A nanobody against a plasmid stabilization protein

A phenylalanine sits on a strand near the start of our target, a plasmid stabilization protein from Actinomycetota, with helices making up the rest of the site. The structures and binding effects that follow, however plausible, are computed and not measured.

The target: MIIRFHPDVYKQLQQLPRSVFPAVLNQIIGLAQDSRPHGCKKLVGGGGNDWRVRVGEYRIVYEIDDEGQSVTVMRVAHRRDVYR

The starting nanobody, numbered sequentially along its chain: EVQLVESGGGLVQPGGSLRLSCAASGFNFLFSTIAWFRQAPGKEREGVSGIIPVAGRTYYADSVKGRFTISSDNAKNTVYLQMNSLRPEDTAVYYCARAQYLTLNPLDEELYDYWGKGTLVTVSS

That phenylalanine is the target's Phe5, on the strand running from Ile2. The nanobody's CDR3 lies along this strand, while CDR1 and CDR2 reach the helices. Each round mutates the best design so far, the incumbent, and is judged against it.

Is binding impaired by glycine in place of Leu102, in CDR3? Yes, severely, by prediction. The leucine packs against the target's Ile3 and Phe5, and its backbone hydrogen-bonds to that of Ile3. With glycine no reliable pose emerges, probably because the hydrophobic side chain is gone and the loop is looser.

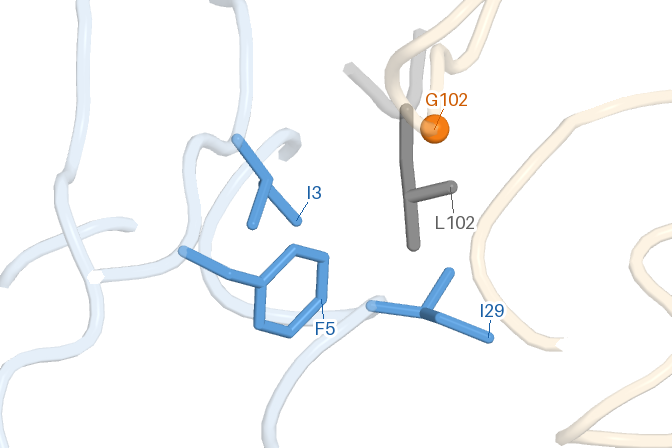
Glycine in place of Leu102 near the target's Ile3, Phe5 and Ile29, with the old side chain gray, the new orange and target residues blue. The close-ups each come from a single predicted structure, whose polar contacts are dashed; only those that persist from model to model count as bonds in the text.

May I ask whether proline in place of Ala55, in CDR2, together with tryptophan in place of Tyr101, in CDR3, is bad news for binding? Yes, the prediction is very bad news. The alanine grazes the target's Leu25 and Ile29, and the tyrosine rests on Ile2 and Arg4. The double mutant cannot be placed confidently. Proline might distort its loop or tryptophan might be too bulky, but we cannot separate the two.

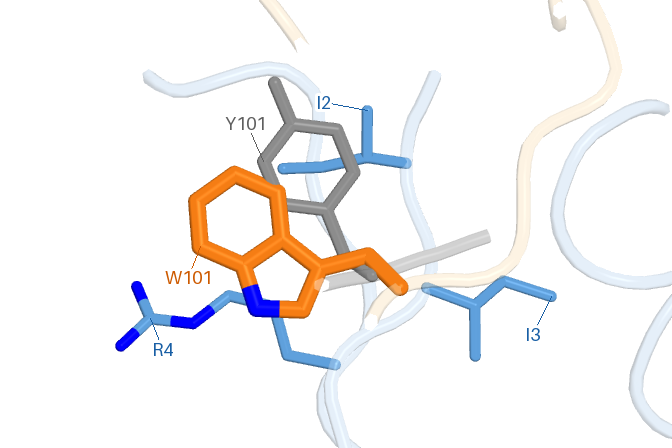
Tryptophan in place of Tyr101, beside the target's Ile2, Ile3 and Arg4.

Is binding lost with arginine in place of Asn105, in CDR3? No, it is predicted to be preserved. Neither side chain makes lasting contact with the target, so the new charge presumably has no partner. The starting design remains the incumbent.

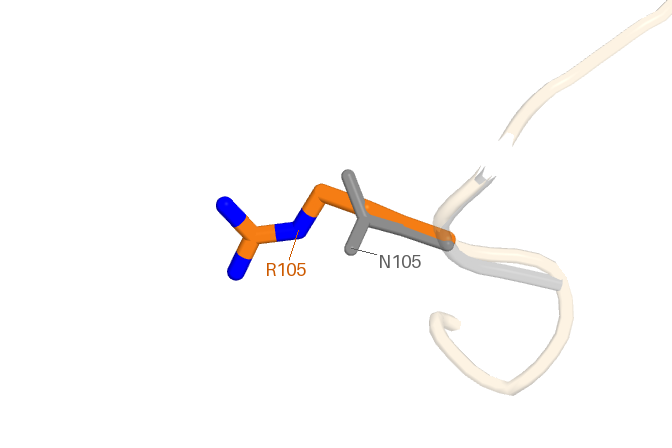
Arginine in place of Asn105, with no target residue close enough to draw.

Is binding impaired by tyrosine in place of Leu102? Yes, the predicted impairment is large. Where leucine fits against the target's Ile3 and Phe5, tyrosine leaves the pose uncertain. A broad, rigid ring with a polar tip may simply not fit this space.

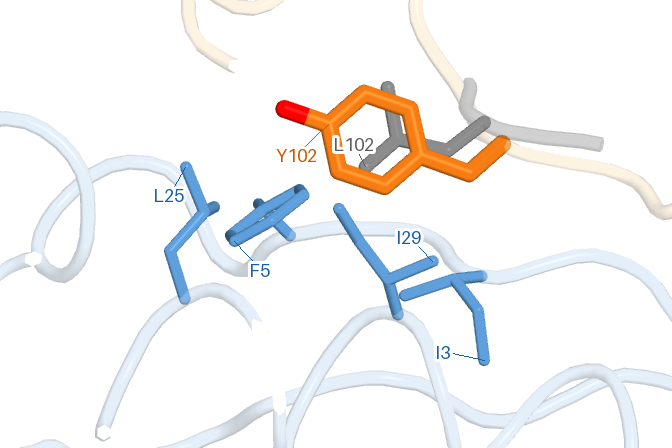
Tyrosine in place of Leu102, with the target's Ile3, Phe5, Leu25 and Ile29.

Would tyrosine in place of Phe31, in CDR1, be bad news? No, it is predicted to be good news, and it gives us a new incumbent. Both rings pack against the target's Phe5 and the helical Tyr10 and Leu13. The contacts are unchanged, so they do not explain what the hydroxyl adds.

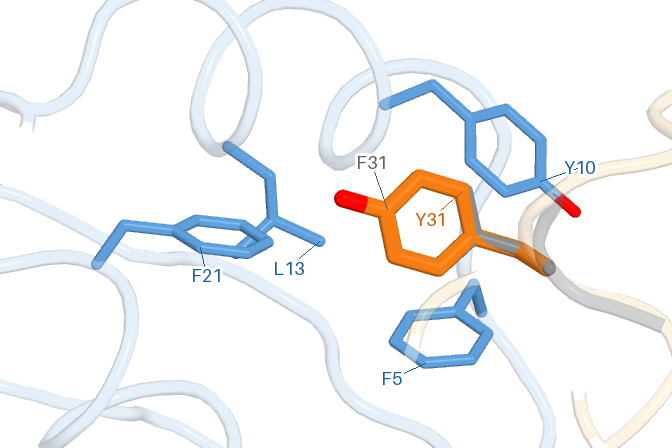
Tyrosine in place of Phe31, among the target's Phe5, Tyr10, Leu13 and Phe21.

Is binding lost with leucine in place of Tyr31? Yes, predicted binding declines sharply. Leucine still reaches the target's Phe5, Tyr10 and Leu13, but touching the same neighbors need not mean fitting them equally well. A flat aromatic face probably suits this ring-lined patch better than a branched chain.

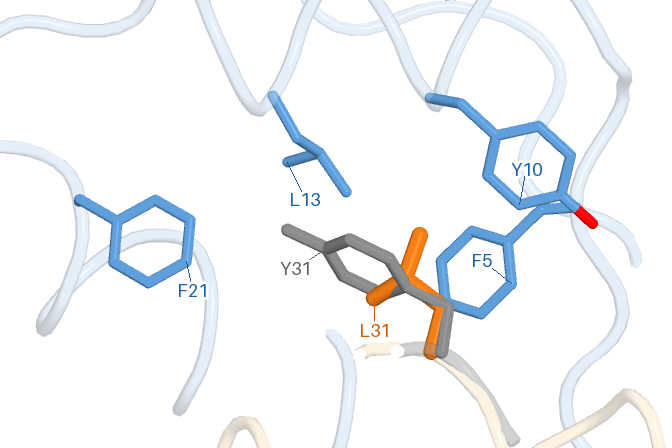
Leucine in place of Tyr31, among the target's Phe5, Tyr10, Leu13 and Phe21.

Is binding impaired by isoleucine in place of Leu102 along with serine in place of Glu110, both in CDR3? Not at all; it is predicted to be enhanced, and both mutations join Tyr31 in the incumbent. Isoleucine keeps the backbone hydrogen bond to the target's Ile3 and the packing on Phe5, though it no longer packs on Ile3. Neither residue at position 110 steadily touches the target. Isoleucine's liking for strand conformations could help, as could losing a charge, but neither mutation can be credited alone.

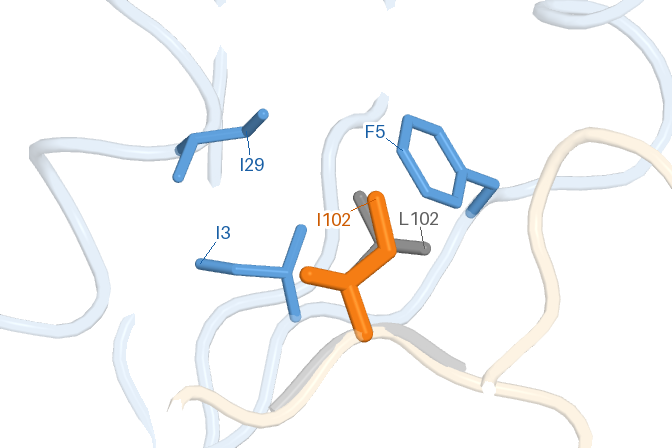
Isoleucine in place of Leu102, near the target's Ile3, Phe5 and Ile29.

If you don't mind my asking, is arginine in place of Asn105 bad news on this new incumbent? No, by prediction it is neither good nor bad. The position again stays clear of the target with either residue, and the asparagine is kept.

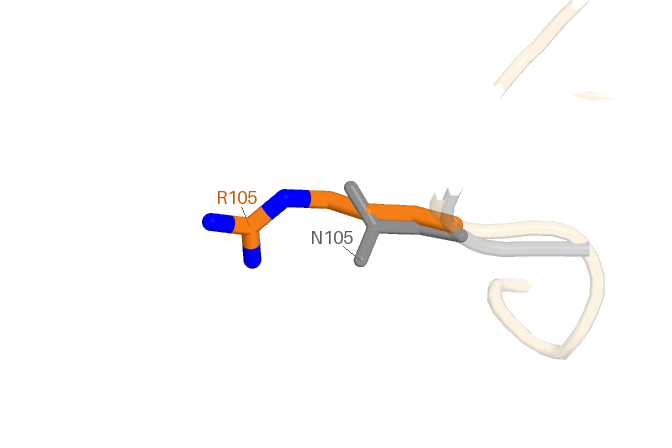
Arginine in place of Asn105, again with no target residue near enough to show.

Is binding lost with lysine in place of Ile102? Yes, it is expected to decline steeply. The isoleucine lies on the target's Phe5 and pairs its backbone with Ile3, whereas the lysine variant finds no dependable pose. Bringing a charge into such oily surroundings is likely to be costly.

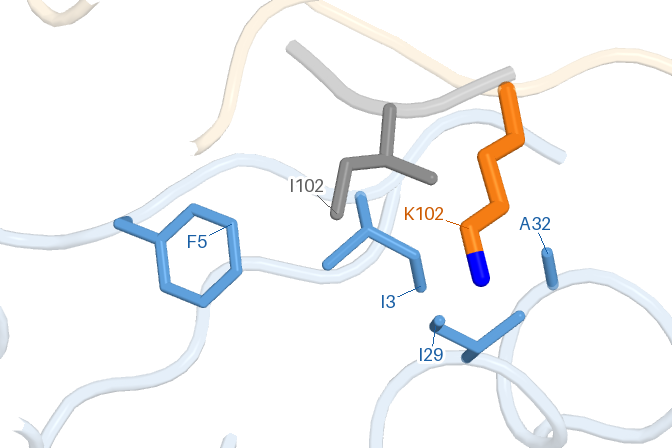
Lysine in place of Ile102, laid onto the earlier design's pose, with the target's Ile3, Phe5, Ile29 and Ala32.

Is binding impaired by proline in place of Arg57, in CDR2? Yes, greatly, in the prediction. In the incumbent the arginine only brushes the target's Asn26 and Ile29. Proline holds no contact, and the nanobody's Leu104 now packs on Ile29. Such small shifts hardly explain the loss; perhaps proline's constrained backbone disturbs the loop.

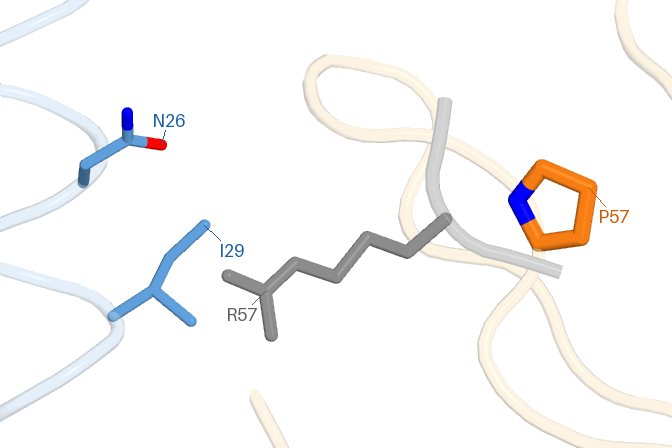
Proline in place of Arg57, near the target's Asn26 and Ile29.

Might serine in place of Tyr31 be bad news for binding? Yes, very bad news, as computed. The tyrosine covers the target's Phe5, Tyr10 and Leu13, and with serine the complex becomes uncertain. Serine offers a hydroxyl too, but that is apparently no substitute for the ring.

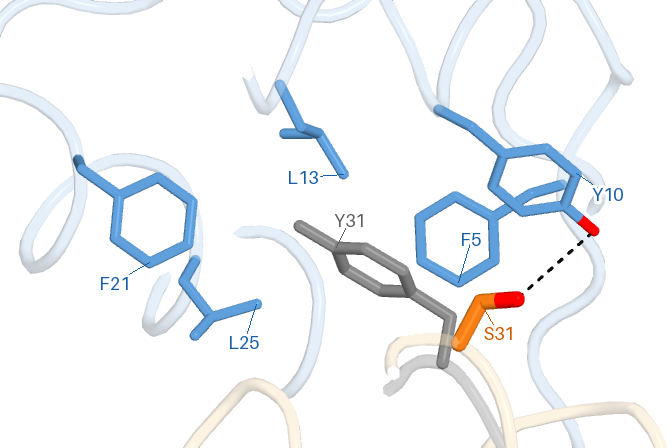
Serine in place of Tyr31, with the target's Phe5, Tyr10, Leu13, Phe21 and Leu25.

Is binding lost with alanine in place of Ile102? Yes, modelled binding falls a long way, and no convincing pose remains. Alanine could in principle make the same backbone hydrogen bond to the target's Ile3, but its methyl group is probably too short to replace isoleucine against Phe5.

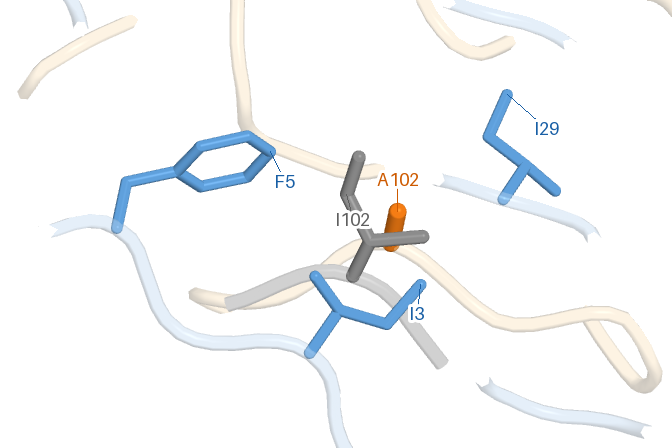
Alanine in place of Ile102, near the target's Ile3, Phe5 and Ile29.

Is binding impaired by phenylalanine in place of Tyr101? Not at all; predicted binding is enhanced, and the incumbent takes up Phe101. Either ring lies on the target's Ile2 and Arg4. The more hydrophobic one may better suit the isoleucine and the arginine's hydrocarbon stem, though the contacts show no difference. Notice that a hydroxyl is favored at position 31 and disfavored here.

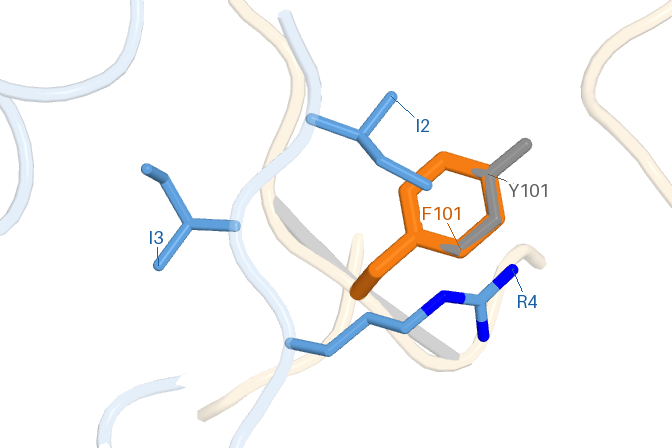
Phenylalanine in place of Tyr101, beside the target's Ile2, Ile3 and Arg4.

May I ask whether isoleucine in place of Asn28, in CDR1, is bad news? No, it is expected to be neither good nor bad. Both residues lean on the target's Tyr10, which suggests that this contact cares little about polarity. The incumbent keeps its asparagine.

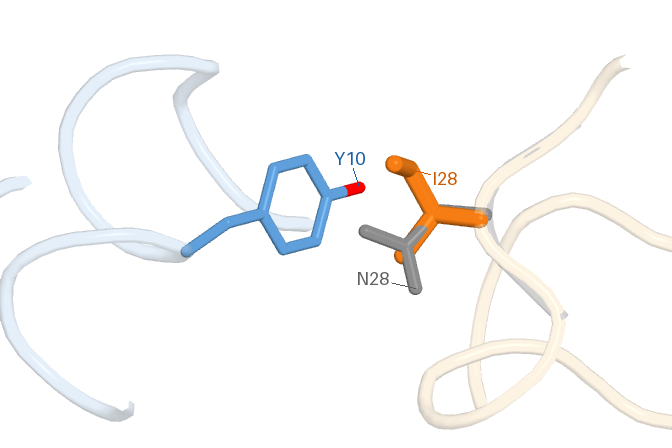
Isoleucine in place of Asn28, next to the target's Tyr10.

Is binding lost with valine in place of Tyr31? Yes, the predicted decline is large. Valine still meets the target's Phe5 and Tyr10 but no longer reaches Leu13. Since leucine reaches all of them and also fares badly, the missing ring seems a better explanation than length alone.

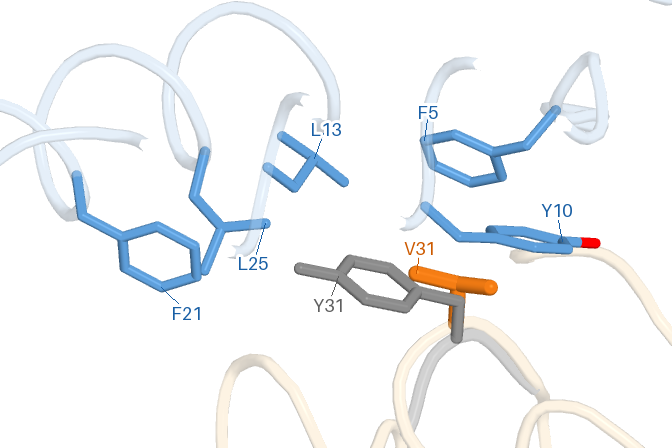
Valine in place of Tyr31, with the target's Phe5, Tyr10, Leu13, Phe21 and Leu25.

Is binding impaired by glutamate in place of Ile102 together with asparagine in place of Leu111, both in CDR3? Yes, heavily, according to the prediction, and the pose is no longer trustworthy. The isoleucine engages the target's Ile3 and Phe5, while the leucine has no regular contact with the target. A charge beside Phe5 is the natural suspect, given the lysine result, but Leu111 might support the loop, so the blame stays unassigned.

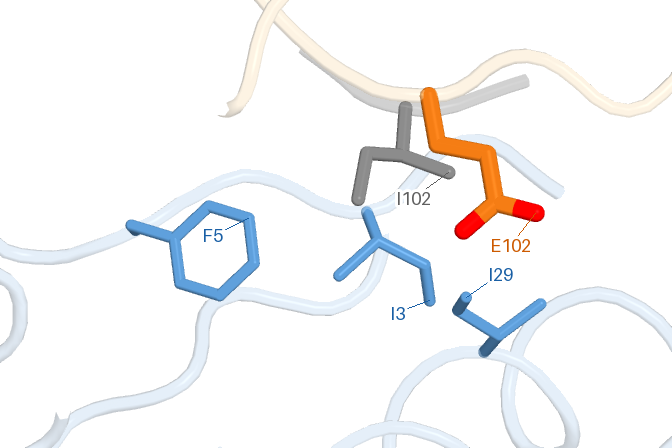
Glutamate in place of Ile102, laid onto the earlier design's pose, with the target's Ile3, Phe5 and Ile29.

Would phenylalanine in place of Thr103, in CDR3, be bad news? Yes, it is predicted to be very bad news. The threonine only skims the target's Ile2, and the variant has no well-defined pose. So light a contact explains little, though a bulky ring might crowd the neighboring backbone pairing.

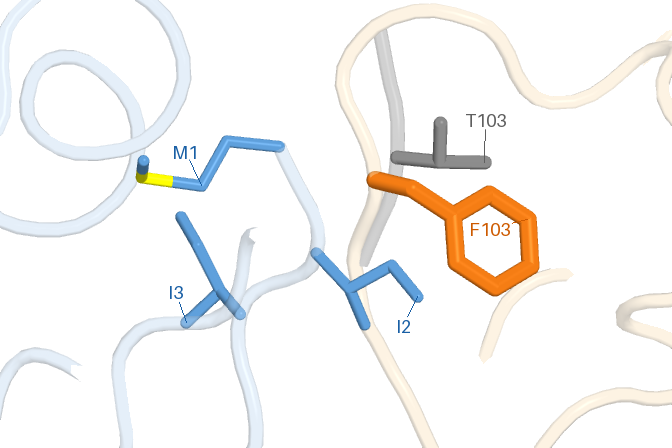
Phenylalanine in place of Thr103, near the target's Met1, Ile2 and Ile3.

The best design overall carries Tyr31, Phe101, Ile102 and Ser110. Its interface is modelled with confidence, and it is predicted to bind far better than the starting nanobody.

Its sequence: EVQLVESGGGLVQPGGSLRLSCAASGFNFLYSTIAWFRQAPGKEREGVSGIIPVAGRTYYADSVKGRFTISSDNAKNTVYLQMNSLRPEDTAVYYCARAQFITLNPLDESLYDYWGKGTLVTVSS

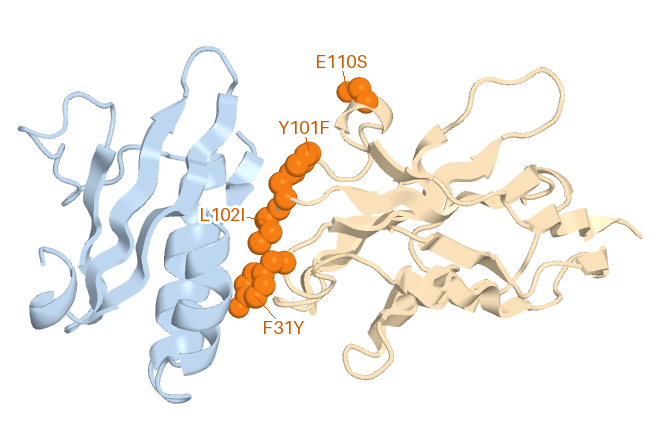
The final complex, target pale blue and nanobody pale orange, with the side chains that differ from the start as orange spheres.

What, then, does this target want? The predictions favor a binder that pairs its backbone with the target's Ile3 and surrounds Phe5 with well-shaped hydrophobic groups. At binder position 102 that means a medium aliphatic side chain, isoleucine or leucine. Position 31 needs an aromatic ring against the target's Phe5, Tyr10 and Leu13, preferably tyrosine, while position 101 does best with phenylalanine over the target's Ile2 and Arg4. The binder's Val54, on the target's Phe21 and Leu25, and its Leu104, on Ala32 and Gln33, complete the interface, although neither is varied here. Binder positions 28 and 105 tolerate the substitutions tried.

The predictions argue against very small, aromatic or charged residues at binder position 102, against giving up the ring at 31, and against proline at 57 or a bulky ring at 103. They favor keeping the existing packing and refining it with close chemical relatives.